# Tuning a nanobody against Laribacter RfaH

RfaH is a bacterial antitermination protein that helps RNA polymerase transcribe long operons. The target here came from Laribacter, and its sequence may cover just one domain. The site combined helices, strands and loops, mixing charged side chains with nonpolar patches.

Target sequence: MKTVSEEKMHWYLVHTKPRQEQCALQNLQQQGYQCYLPMLATEKLRQGRLVVSEEALFPRYLFIRLGLGQSDKSWAPIRSTRGVNQLVRFGTEPARIDDGLIERLRGHDAARANPEPLFRTGERVRLTDGPFAGIEGIYQMTDGESRVMVLIEFLTRPVVARVAPGSLRKVV

Starting nanobody: QVQLQESGGGLVQAGGSLRLSCAASGSIVSLARMTWYRQAPGKQREWVATMYIAGNTNYASSVEGRFTLSRDNAKNTVYLQMNSLKPEDTAVYYCNLLRGRRQYWGQGTQVTVSS

Predicted complex (target, then binder):
Amino acid sequence: MKTVSEEKMHWYLVHTKPRQEQCALQNLQQQGYQCYLPMLATEKLRQGRLVVSEEALFPRYLFIRLGLGQSDKSWAPIRSTRGVNQLVRFGTEPARIDDGLIERLRGHDAARANPEPLFRTGERVRLTDGPFAGIEGIYQMTDGESRVMVLIEFLTRPVVARVAPGSLRKVV
Amino acid sequence: QVQLQESGGGLVQAGGSLRLSCAASGSIVSLARMTWYRQAPGKQREWVATMYIAGNTNYASSVEGRFTLSRDNAKNTVYLQMNSLKPEDTAVYYCNLLRGRRQYWGQGTQVTVSS
Repeated sequence: MKTVSEEKMHWYLVHTKPRQEQCALQNLQQQGYQCYLPMLATEKLRQGRLVVSEEALFPRYLFIRLGLGQSDKSWAPIRSTRGVNQLVRFGTEPARIDDGLIERLRGHDAARANPEPLFRTGERVRLTDGPFAGIEGIYQMTDGESRVMVLIEFLTRPVVARVAPGSLRKVV
Repeated sequence: QVQLQESGGGLVQAGGSLRLSCAASGSIVSLARMTWYRQAPGKQREWVATMYIAGNTNYASSVEGRFTLSRDNAKNTVYLQMNSLKPEDTAVYYCNLLRGRRQYWGQGTQVTVSS
């Protein structure tokens, strides 16, 4: 029964140059390293519309799987790889990351994770244009990419206004 | 409305290869997160691999190094190249597309790996 080689491989942390997580990832992978860059999906406004953007979950960091065996790749090229700042250390030792943490991150990152919403149900917002400009309301929901629904008070009656996402601002 | 159609499954001997395809209706593959799952009889569905909108990929440890994702935006299709197949890879493989808050699933394609 042989399990020795897997016990020698571990996950470590790479610090990248600003906004070069994808560049570092690609260049490390081209050298044959096994890497993992966890992603976060968020809603953002672009040209007045809600879109989904994917960004590094940990800005400027990615994970790399390394070993010390004779058949394992040298660690030396990592620091000089385009997009890489350094292999992160805790004190004098490379920052070793628990395998269980990586597996949990991969599962959450890959499947069923909803994008982080720009506006949340129940959040106070202010309308910035249209006939209700300046009025505050309570964000209800989106109908997708096109419109959002905001509960407002109009003539002492609650009304659902359907507005463009770019016509809202957070009050807080 | 997005429809997904998987294809490329079949029976293969251990050590063999298959390429799964997931074709989406419309020009949406480059705008969405595309994920493969699999489910063996009597087991929970498990994540296999994801291609993010930017084109980078992530793989389950059980398949990394053996499976490779790619996409063809002109054909609106994502591929899963499966090499060095093992009997443990036997399952129904499902394609999932996540766009915004909406998920779309294919019907699945059977992969059977004989020893």

All structures and binding outcomes here were computed by a model, not measured. Residues are numbered sequentially along each chain rather than by an antibody scheme. Every change was made in the binder, on the current lead, which at first was the starting nanobody.

## 1. p.Arg33Ser/p.Tyr52Ala

The binder's Arg33, in CDR1, formed a salt bridge with target Glu54 and a hydrogen bond to the backbone of target Asp109. Tyr52, in CDR2, lay against target Met39, Glu54 and Asp109, hydrogen bonding to the last.

When both changes were introduced, predicted binding weakened sharply. The model found no reliable pose, plausibly because two small side chains could supply neither the charge pairing nor the packing.

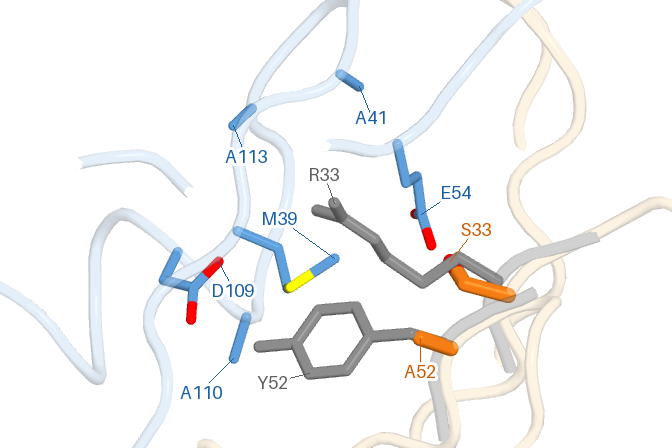
The p.Arg33Ser/p.Tyr52Ala variant laid onto the earlier pose near target Met39, Glu54 and Asp109, with old side chains gray, new ones orange and target residues blue. Throughout, dashed lines are the polar contacts of just the one model drawn; the description keeps to bonds found in a majority of the models.

## 2. p.Arg33Tyr

This variant changed only Arg33, the salt-bridge partner of target Glu54. It amounted to a downgrade in predicted binding, with no dependable placement. Tyrosine can donate a hydrogen bond but lacks the positive charge that probably suited this acidic spot.

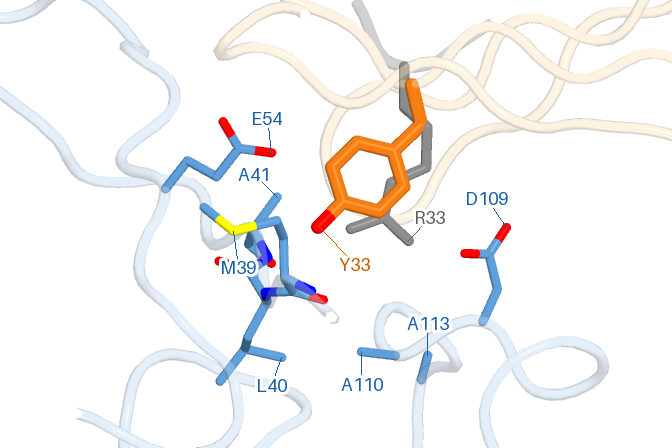
The p.Arg33Tyr change near target Glu54 and Asp109.

## 3. p.Asn58Gln

Asn58, in CDR2, rested against target Tyr36 and Arg106. Per the model, glutamine probably impaired recognition, and the docking became uncertain. The amide was retained but sat one carbon farther out, suggesting that reach mattered here.

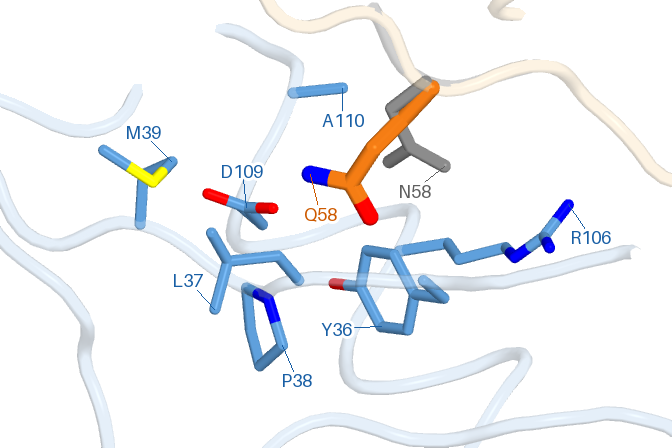
The p.Asn58Gln variant laid onto the earlier pose, beside target Tyr36 and Arg106.

## 4. p.Tyr52Arg/p.Asn56Arg

Tyr52 covered target Met39, Glu54 and Asp109, while Asn56, also in CDR2, hydrogen bonded to target Gln22 and touched Leu25.

The binder with both arginines fell far behind the current lead in predicted binding. No convincing complex emerged. Despite the acids nearby, charged groups may have been poor partners for the target's methionine and leucine.

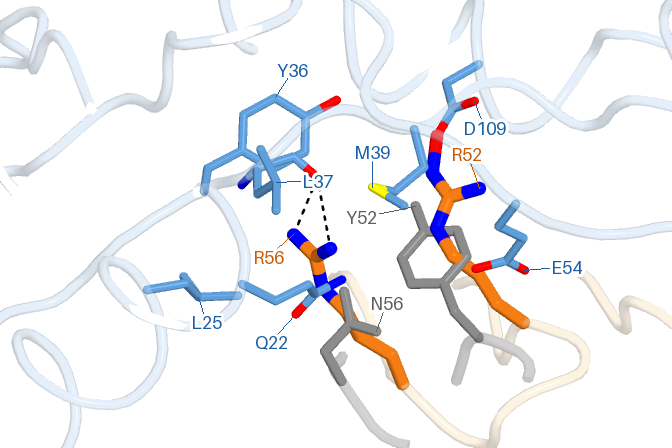
The p.Tyr52Arg/p.Asn56Arg changes near target Gln22, Leu25, Met39 and Glu54.

## 5. p.Tyr52Ile

Here a branched aliphatic side chain replaced the ring lying on target Met39, Glu54 and Asp109. With isoleucine swapped in, the nanobody ended up a much weaker predicted binder, without a settled pose. Hydrophobic character alone was apparently insufficient.

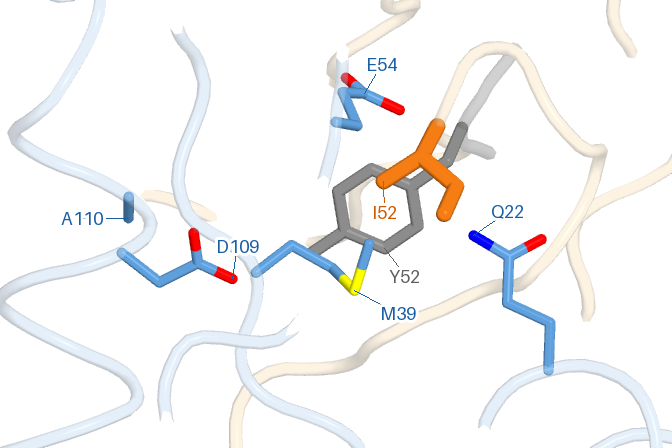
The p.Tyr52Ile change near target Met39, Glu54 and Asp109.

## 6. p.Tyr52Ala

This change trimmed Tyr52 to a methyl group, removing the ring and the hydroxyl that bonded to target Asp109. Its effect was to reduce predicted binding severely, and the model could not place the binder reliably. The first variant had thus not needed its Arg33 change to suffer a large loss.

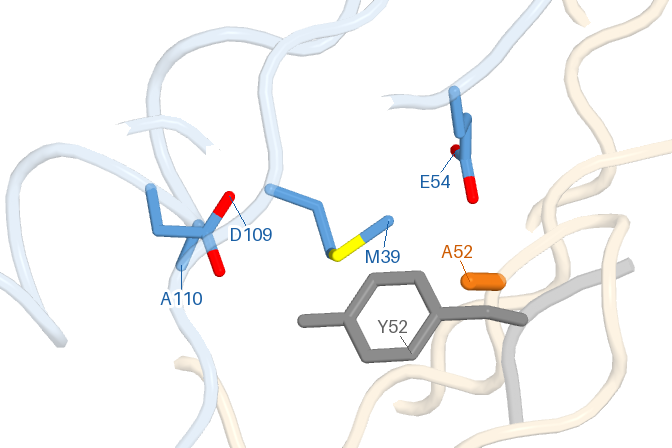
The p.Tyr52Ala change near target Met39, Glu54 and Asp109.

## 7. p.Asn58Met/p.Tyr59Ser

Asn58 touched target Tyr36 and Arg106, and its CDR2 neighbor Tyr59 hydrogen bonded to that arginine through its backbone.

With methionine and serine introduced, modelled binding weakened and the pose was uncertain. Serine retains the backbone groups, so the longer side chain at 58 was a plausible cause, though the missing ring at 59 might also have mattered.

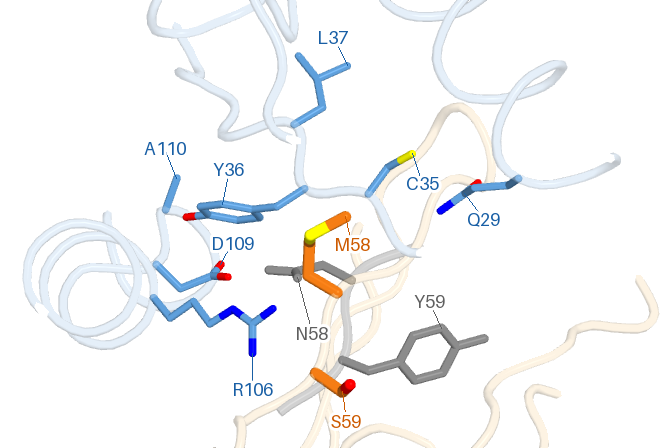
The p.Asn58Met/p.Tyr59Ser changes near target Tyr36 and Arg106.

## 8. p.Tyr52Gly

Glycine removed the whole side chain that met target Met39, Glu54 and Asp109. This was a major downgrade in computed binding, with no trustworthy pose. It probably left a gap at the interface and may also have loosened CDR2.

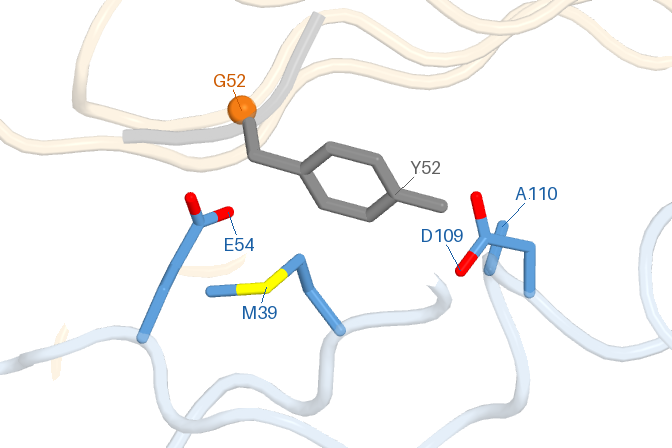
The p.Tyr52Gly change near target Met39, Glu54 and Asp109.

## 9. p.Tyr52Trp

Tryptophan put a larger ring system where tyrosine had covered target Met39 and Glu54 and bonded to Asp109. Per the model, it probably enhanced recognition, and this variant became the current lead.

The pose shifted. Trp52 gave up target Asp109, kept Met39 and Glu54, and reached Leu40, Ala41 and Ala113. The binder's Arg33 now also leaned on target Glu54 and Ala113, bonding to the alanine's backbone. Broad coverage of this largely nonpolar patch seemed worth more than the tyrosine's hydrogen bond.

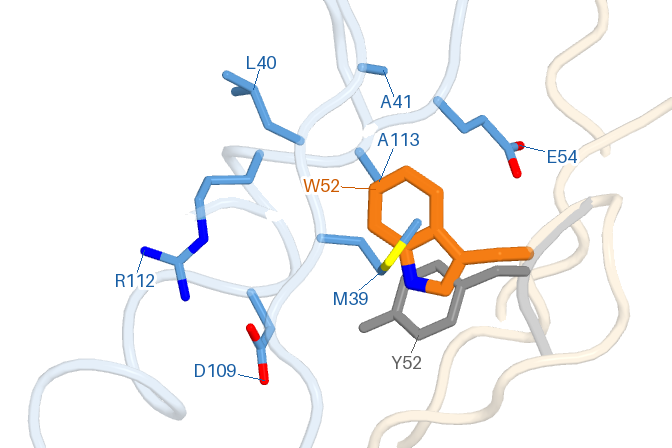
The p.Tyr52Trp change among target Met39, Leu40, Ala41, Glu54 and Ala113.

## 10. p.Asn56Ile/p.Arg101Gln

In the shifted pose, Asn56 touched target Leu25 and bonded to the backbone of Leu37. Arg101, in CDR3, lay along target Pro115 and Pro117.

The binder with both changes was predicted to outbind the current lead, and replaced it. Ile56 nestled against target Gln22, Leu25 and Met39. Gln101 kept the proline contacts and hydrogen bonded to target Glu43 and the Pro115 backbone. The binder's Ala54 also gained backbone bonds to target Gln22 and Glu54. Either the nonpolar fit at 56 or the amide at 101 could have driven the gain.

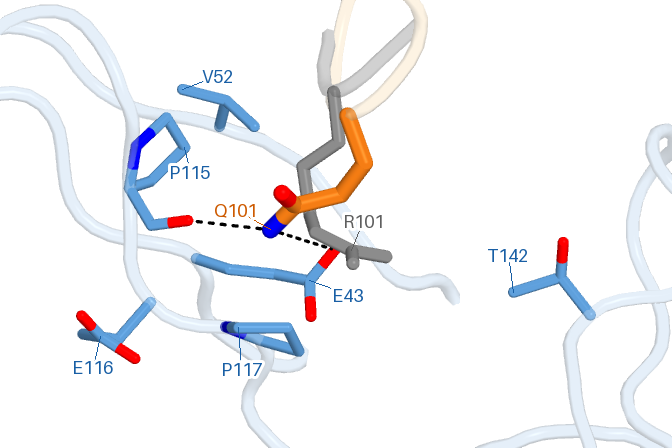
The p.Arg101Gln change near target Glu43, Pro115 and Pro117.

## 11. p.Arg33Tyr/p.Tyr59Ala

Arg33 now paired with target Glu54, touched Ala41 and Ala113, and bonded to the Ala113 backbone. Tyr59 still made its backbone bond to target Arg106.

Swapping in tyrosine and alanine produced a far weaker predicted binder. Ala59 kept the backbone bond. Tyr33 touched both alanines and hydrogen bonded to target Glu54, but the salt bridge and the Ala113 bond vanished, and binder Gln101 lost its bond to target Pro115. The missing charge was a likely contributor, as in variant 2, although position 59 could not be cleared.

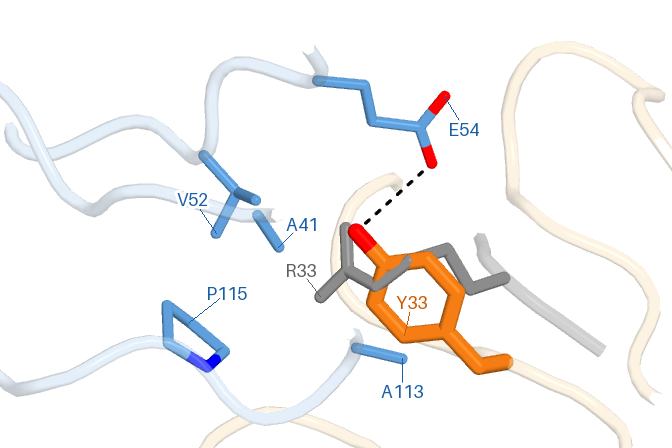
The p.Arg33Tyr change near target Ala41, Glu54 and Ala113.

## 12. p.Ala54Gly/p.Asn58Gly

The backbone of binder Ala54, in CDR2, bonded to target Gln22 and Glu54. Asn58 bonded to the target's Leu37 backbone and touched Asp109.

Together, the glycines cut predicted binding drastically, leaving no reliable pose. Besides removing the Asn58 amide, they may have made the loop too flexible to present its backbone well.

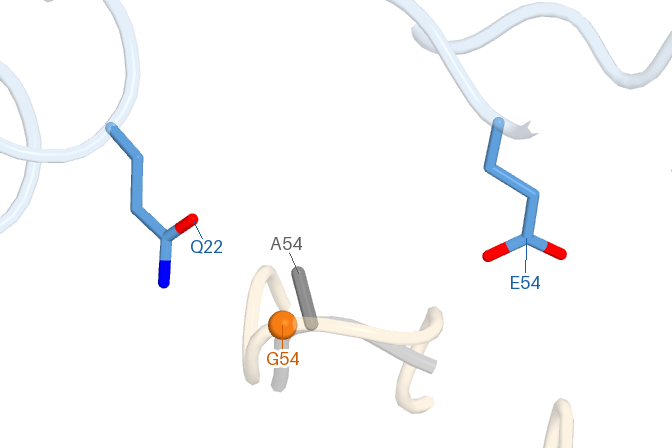
The p.Ala54Gly change near target Gln22 and Glu54.

## 13. p.Asn58Thr/p.Gln101Trp

Both changes replaced amides: Asn58 bonded to the backbone of target Leu37, and Gln101 to target Glu43 and the Pro115 backbone.

Once they were introduced, expected binding weakened greatly. Thr58 touched target Tyr36 and Asp109 without the Leu37 bond, while Trp101 only rested on target Glu43, away from the prolines. Lost hydrogen bonds at either position could have accounted for the drop.

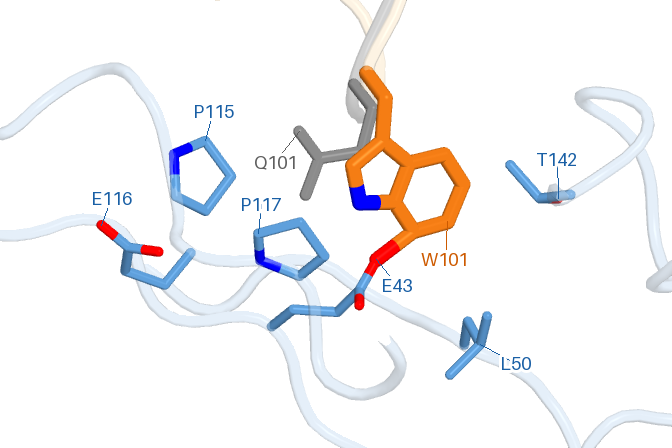
The p.Gln101Trp change near target Glu43, Pro115 and Pro117.

## 14. p.Ile53His

Ile53, in CDR2, leaned on target Glu54 and bonded to it through the backbone. Histidine was a roughly neutral change for predicted binding, so the current lead stayed. His53 lost the packing but kept the backbone bond, suggesting that the main chain did most of the work here.

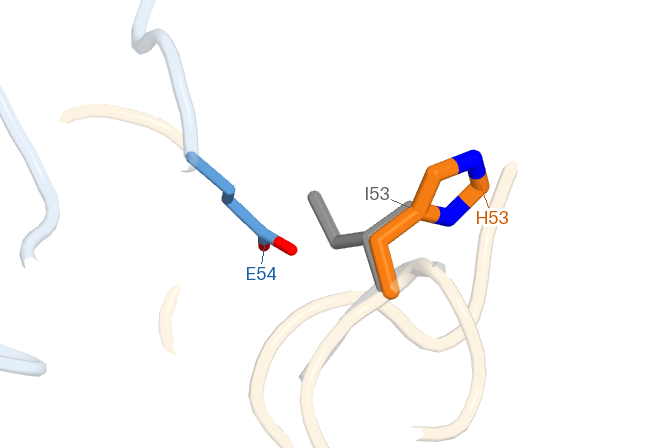
The p.Ile53His change beside target Glu54.

## 15. p.Leu98Ile/p.Arg99Tyr

In CDR3, Leu98 touched target Asn114, while Arg99 had no persistent partner in the current lead. Per the model, the pair of changes probably enhanced recognition, and both were carried forward.

Ile98 reached target Ala113 as well as Asn114, whereas Tyr99 made no lasting contact. Binder framework residues Tyr37 and Trp47 picked up target Ala110 and Arg106, respectively, and Asn58 traded target Asp109 for Tyr36. Isoleucine's branching may have fitted better, but an indirect effect of Tyr99 remained possible.

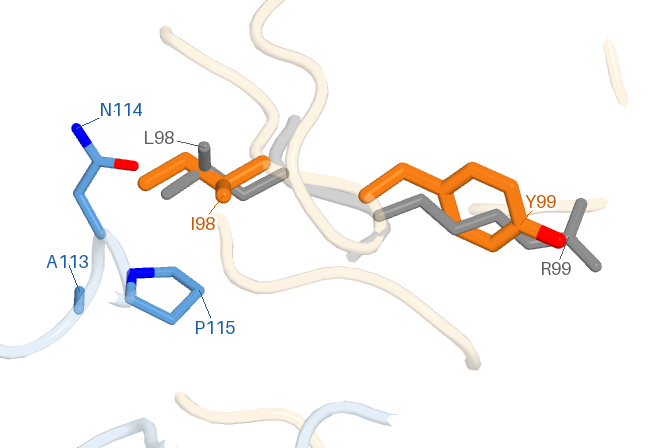
The p.Leu98Ile/p.Arg99Tyr changes near target Ala113, Asn114 and Pro115.

## 16. p.Trp52Phe/p.Ile56Thr

Trp52 spanned target Met39, Leu40, Ala41, Glu54, Arg112 and Ala113. Ile56 sat against target Gln22, Leu25 and Met39.

The binder with phenylalanine and threonine badly underperformed the current lead in the prediction. Phe52 no longer reached target Leu40, Ala41 or Arg112. Thr56 hydrogen bonded to target Gln22 and touched Leu25, Leu37 and Met39, but binder Ala54 lost its own bond to Gln22. Reduced nonpolar coverage was a likely reason, though neither change was tested alone.

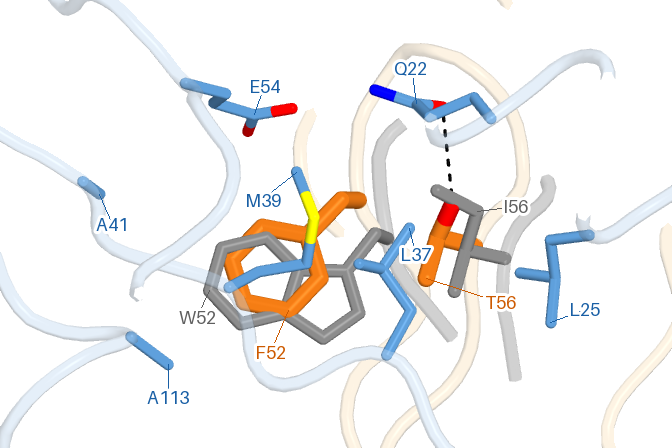
The p.Trp52Phe/p.Ile56Thr changes near target Gln22, Leu25, Met39, Ala41 and Ala113.

## 17. p.Ile98His/p.Gln101Tyr

Ile98 contacted target Ala113 and Asn114, and Gln101 linked target Glu43 with Pro115 and Pro117.

With histidine and tyrosine swapped in, the nanobody ended up a weaker predicted binder. His98 kept the same partners. Tyr101 still bonded to target Glu43 but touched Val52 instead of the prolines. Losing that loop may have been costly, as may the more polar residue at 98.

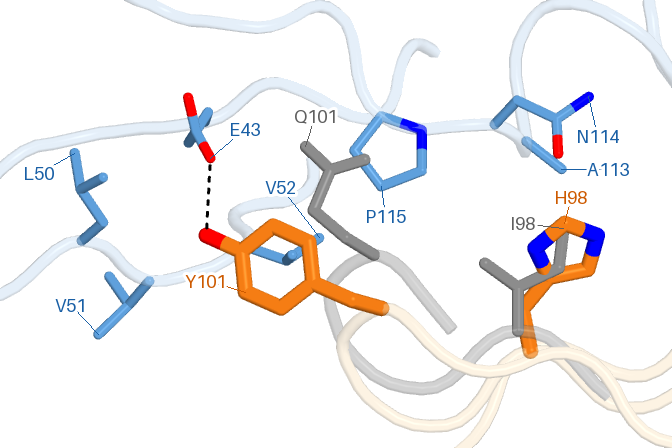
The p.Ile98His/p.Gln101Tyr changes near target Glu43, Val52, Ala113, Asn114 and Pro115.

## 18. p.Ile53Leu/p.Asn58Tyr

Ile53 met target Glu54 through packing and a backbone bond. Asn58 touched target Tyr36 and bonded to the Leu37 backbone.

What this variant did to modelled binding was reduce it steeply. Leu53 preserved its contacts, and Tyr58 even added packing on target Leu37 and Asp109 and a bond to the Met39 backbone. However, binder Tyr37, Trp47 and Glu64 lost interactions with target Ala110, Arg106 and Gln34, respectively. The bulky ring may have nudged the framework away, outweighing its local gains.

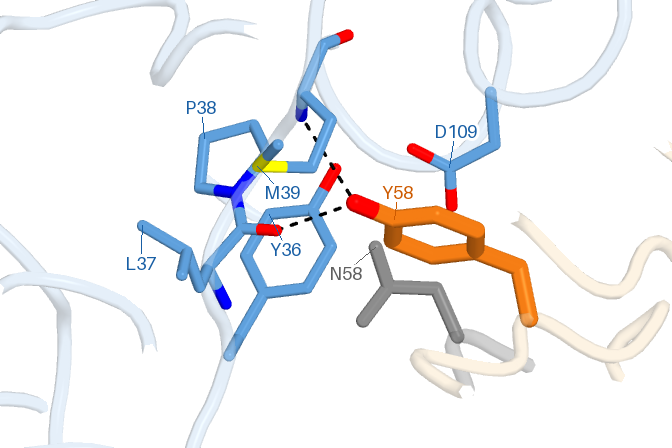
The p.Asn58Tyr change near target Tyr36, Leu37, Met39 and Asp109.

## What this target wants from a binder

The best design overall was variant 15, carrying p.Tyr52Trp/p.Asn56Ile/p.Leu98Ile/p.Arg99Tyr/p.Arg101Gln. Its predicted binding was far better than the starting nanobody's, and its interface was modelled with confidence.

Final nanobody: QVQLQESGGGLVQAGGSLRLSCAASGSIVSLARMTWYRQAPGKQREWVATMWIAGITNYASSVEGRFTLSRDNAKNTVYLQMNSLKPEDTAVYYCNLIYGQRQYWGQGTQVTVSS

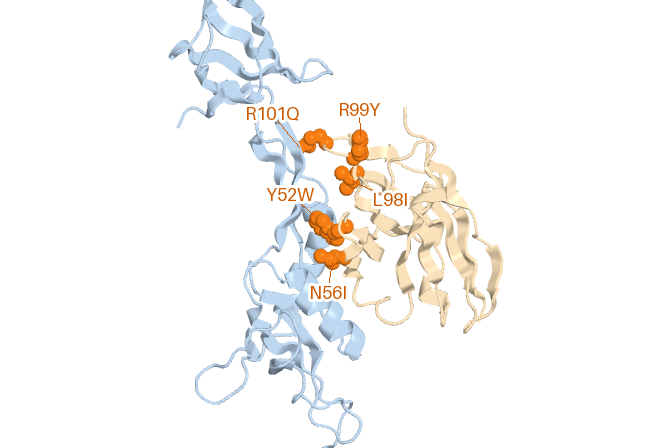
The whole final complex, with the target pale blue, the binder pale orange and side chains that differ from the start as orange spheres.

The predictions favored a large aromatic at binder position 52, with tryptophan covering the target's Met39 to Ala41 stretch and Ala113. Beside it, they favored positively charged Arg33 against target Glu54. Compact Asn58, bonded to the target's Leu37 backbone, was never bettered, though only glutamine was tried there alone.

On evidence from paired changes, the model also preferred nonpolar isoleucines at 56 and 98, and a glutamine at 101 linking target Glu43 to the proline-rich loop. Tyr99 had no clear direct role. Binder positions 53, 54 and 59 hydrogen bonded through their backbones, while framework Tyr37, Trp47, Ser61 and Glu64 held the target helix running from Glu103 to Ala110.

The predictions argued against small or aliphatic residues at 52, tyrosine in place of Arg33, and longer side chains at 58. More tentatively, they disfavored extra glycines in CDR2, aromatics at 101, and local contacts gained at the framework's expense.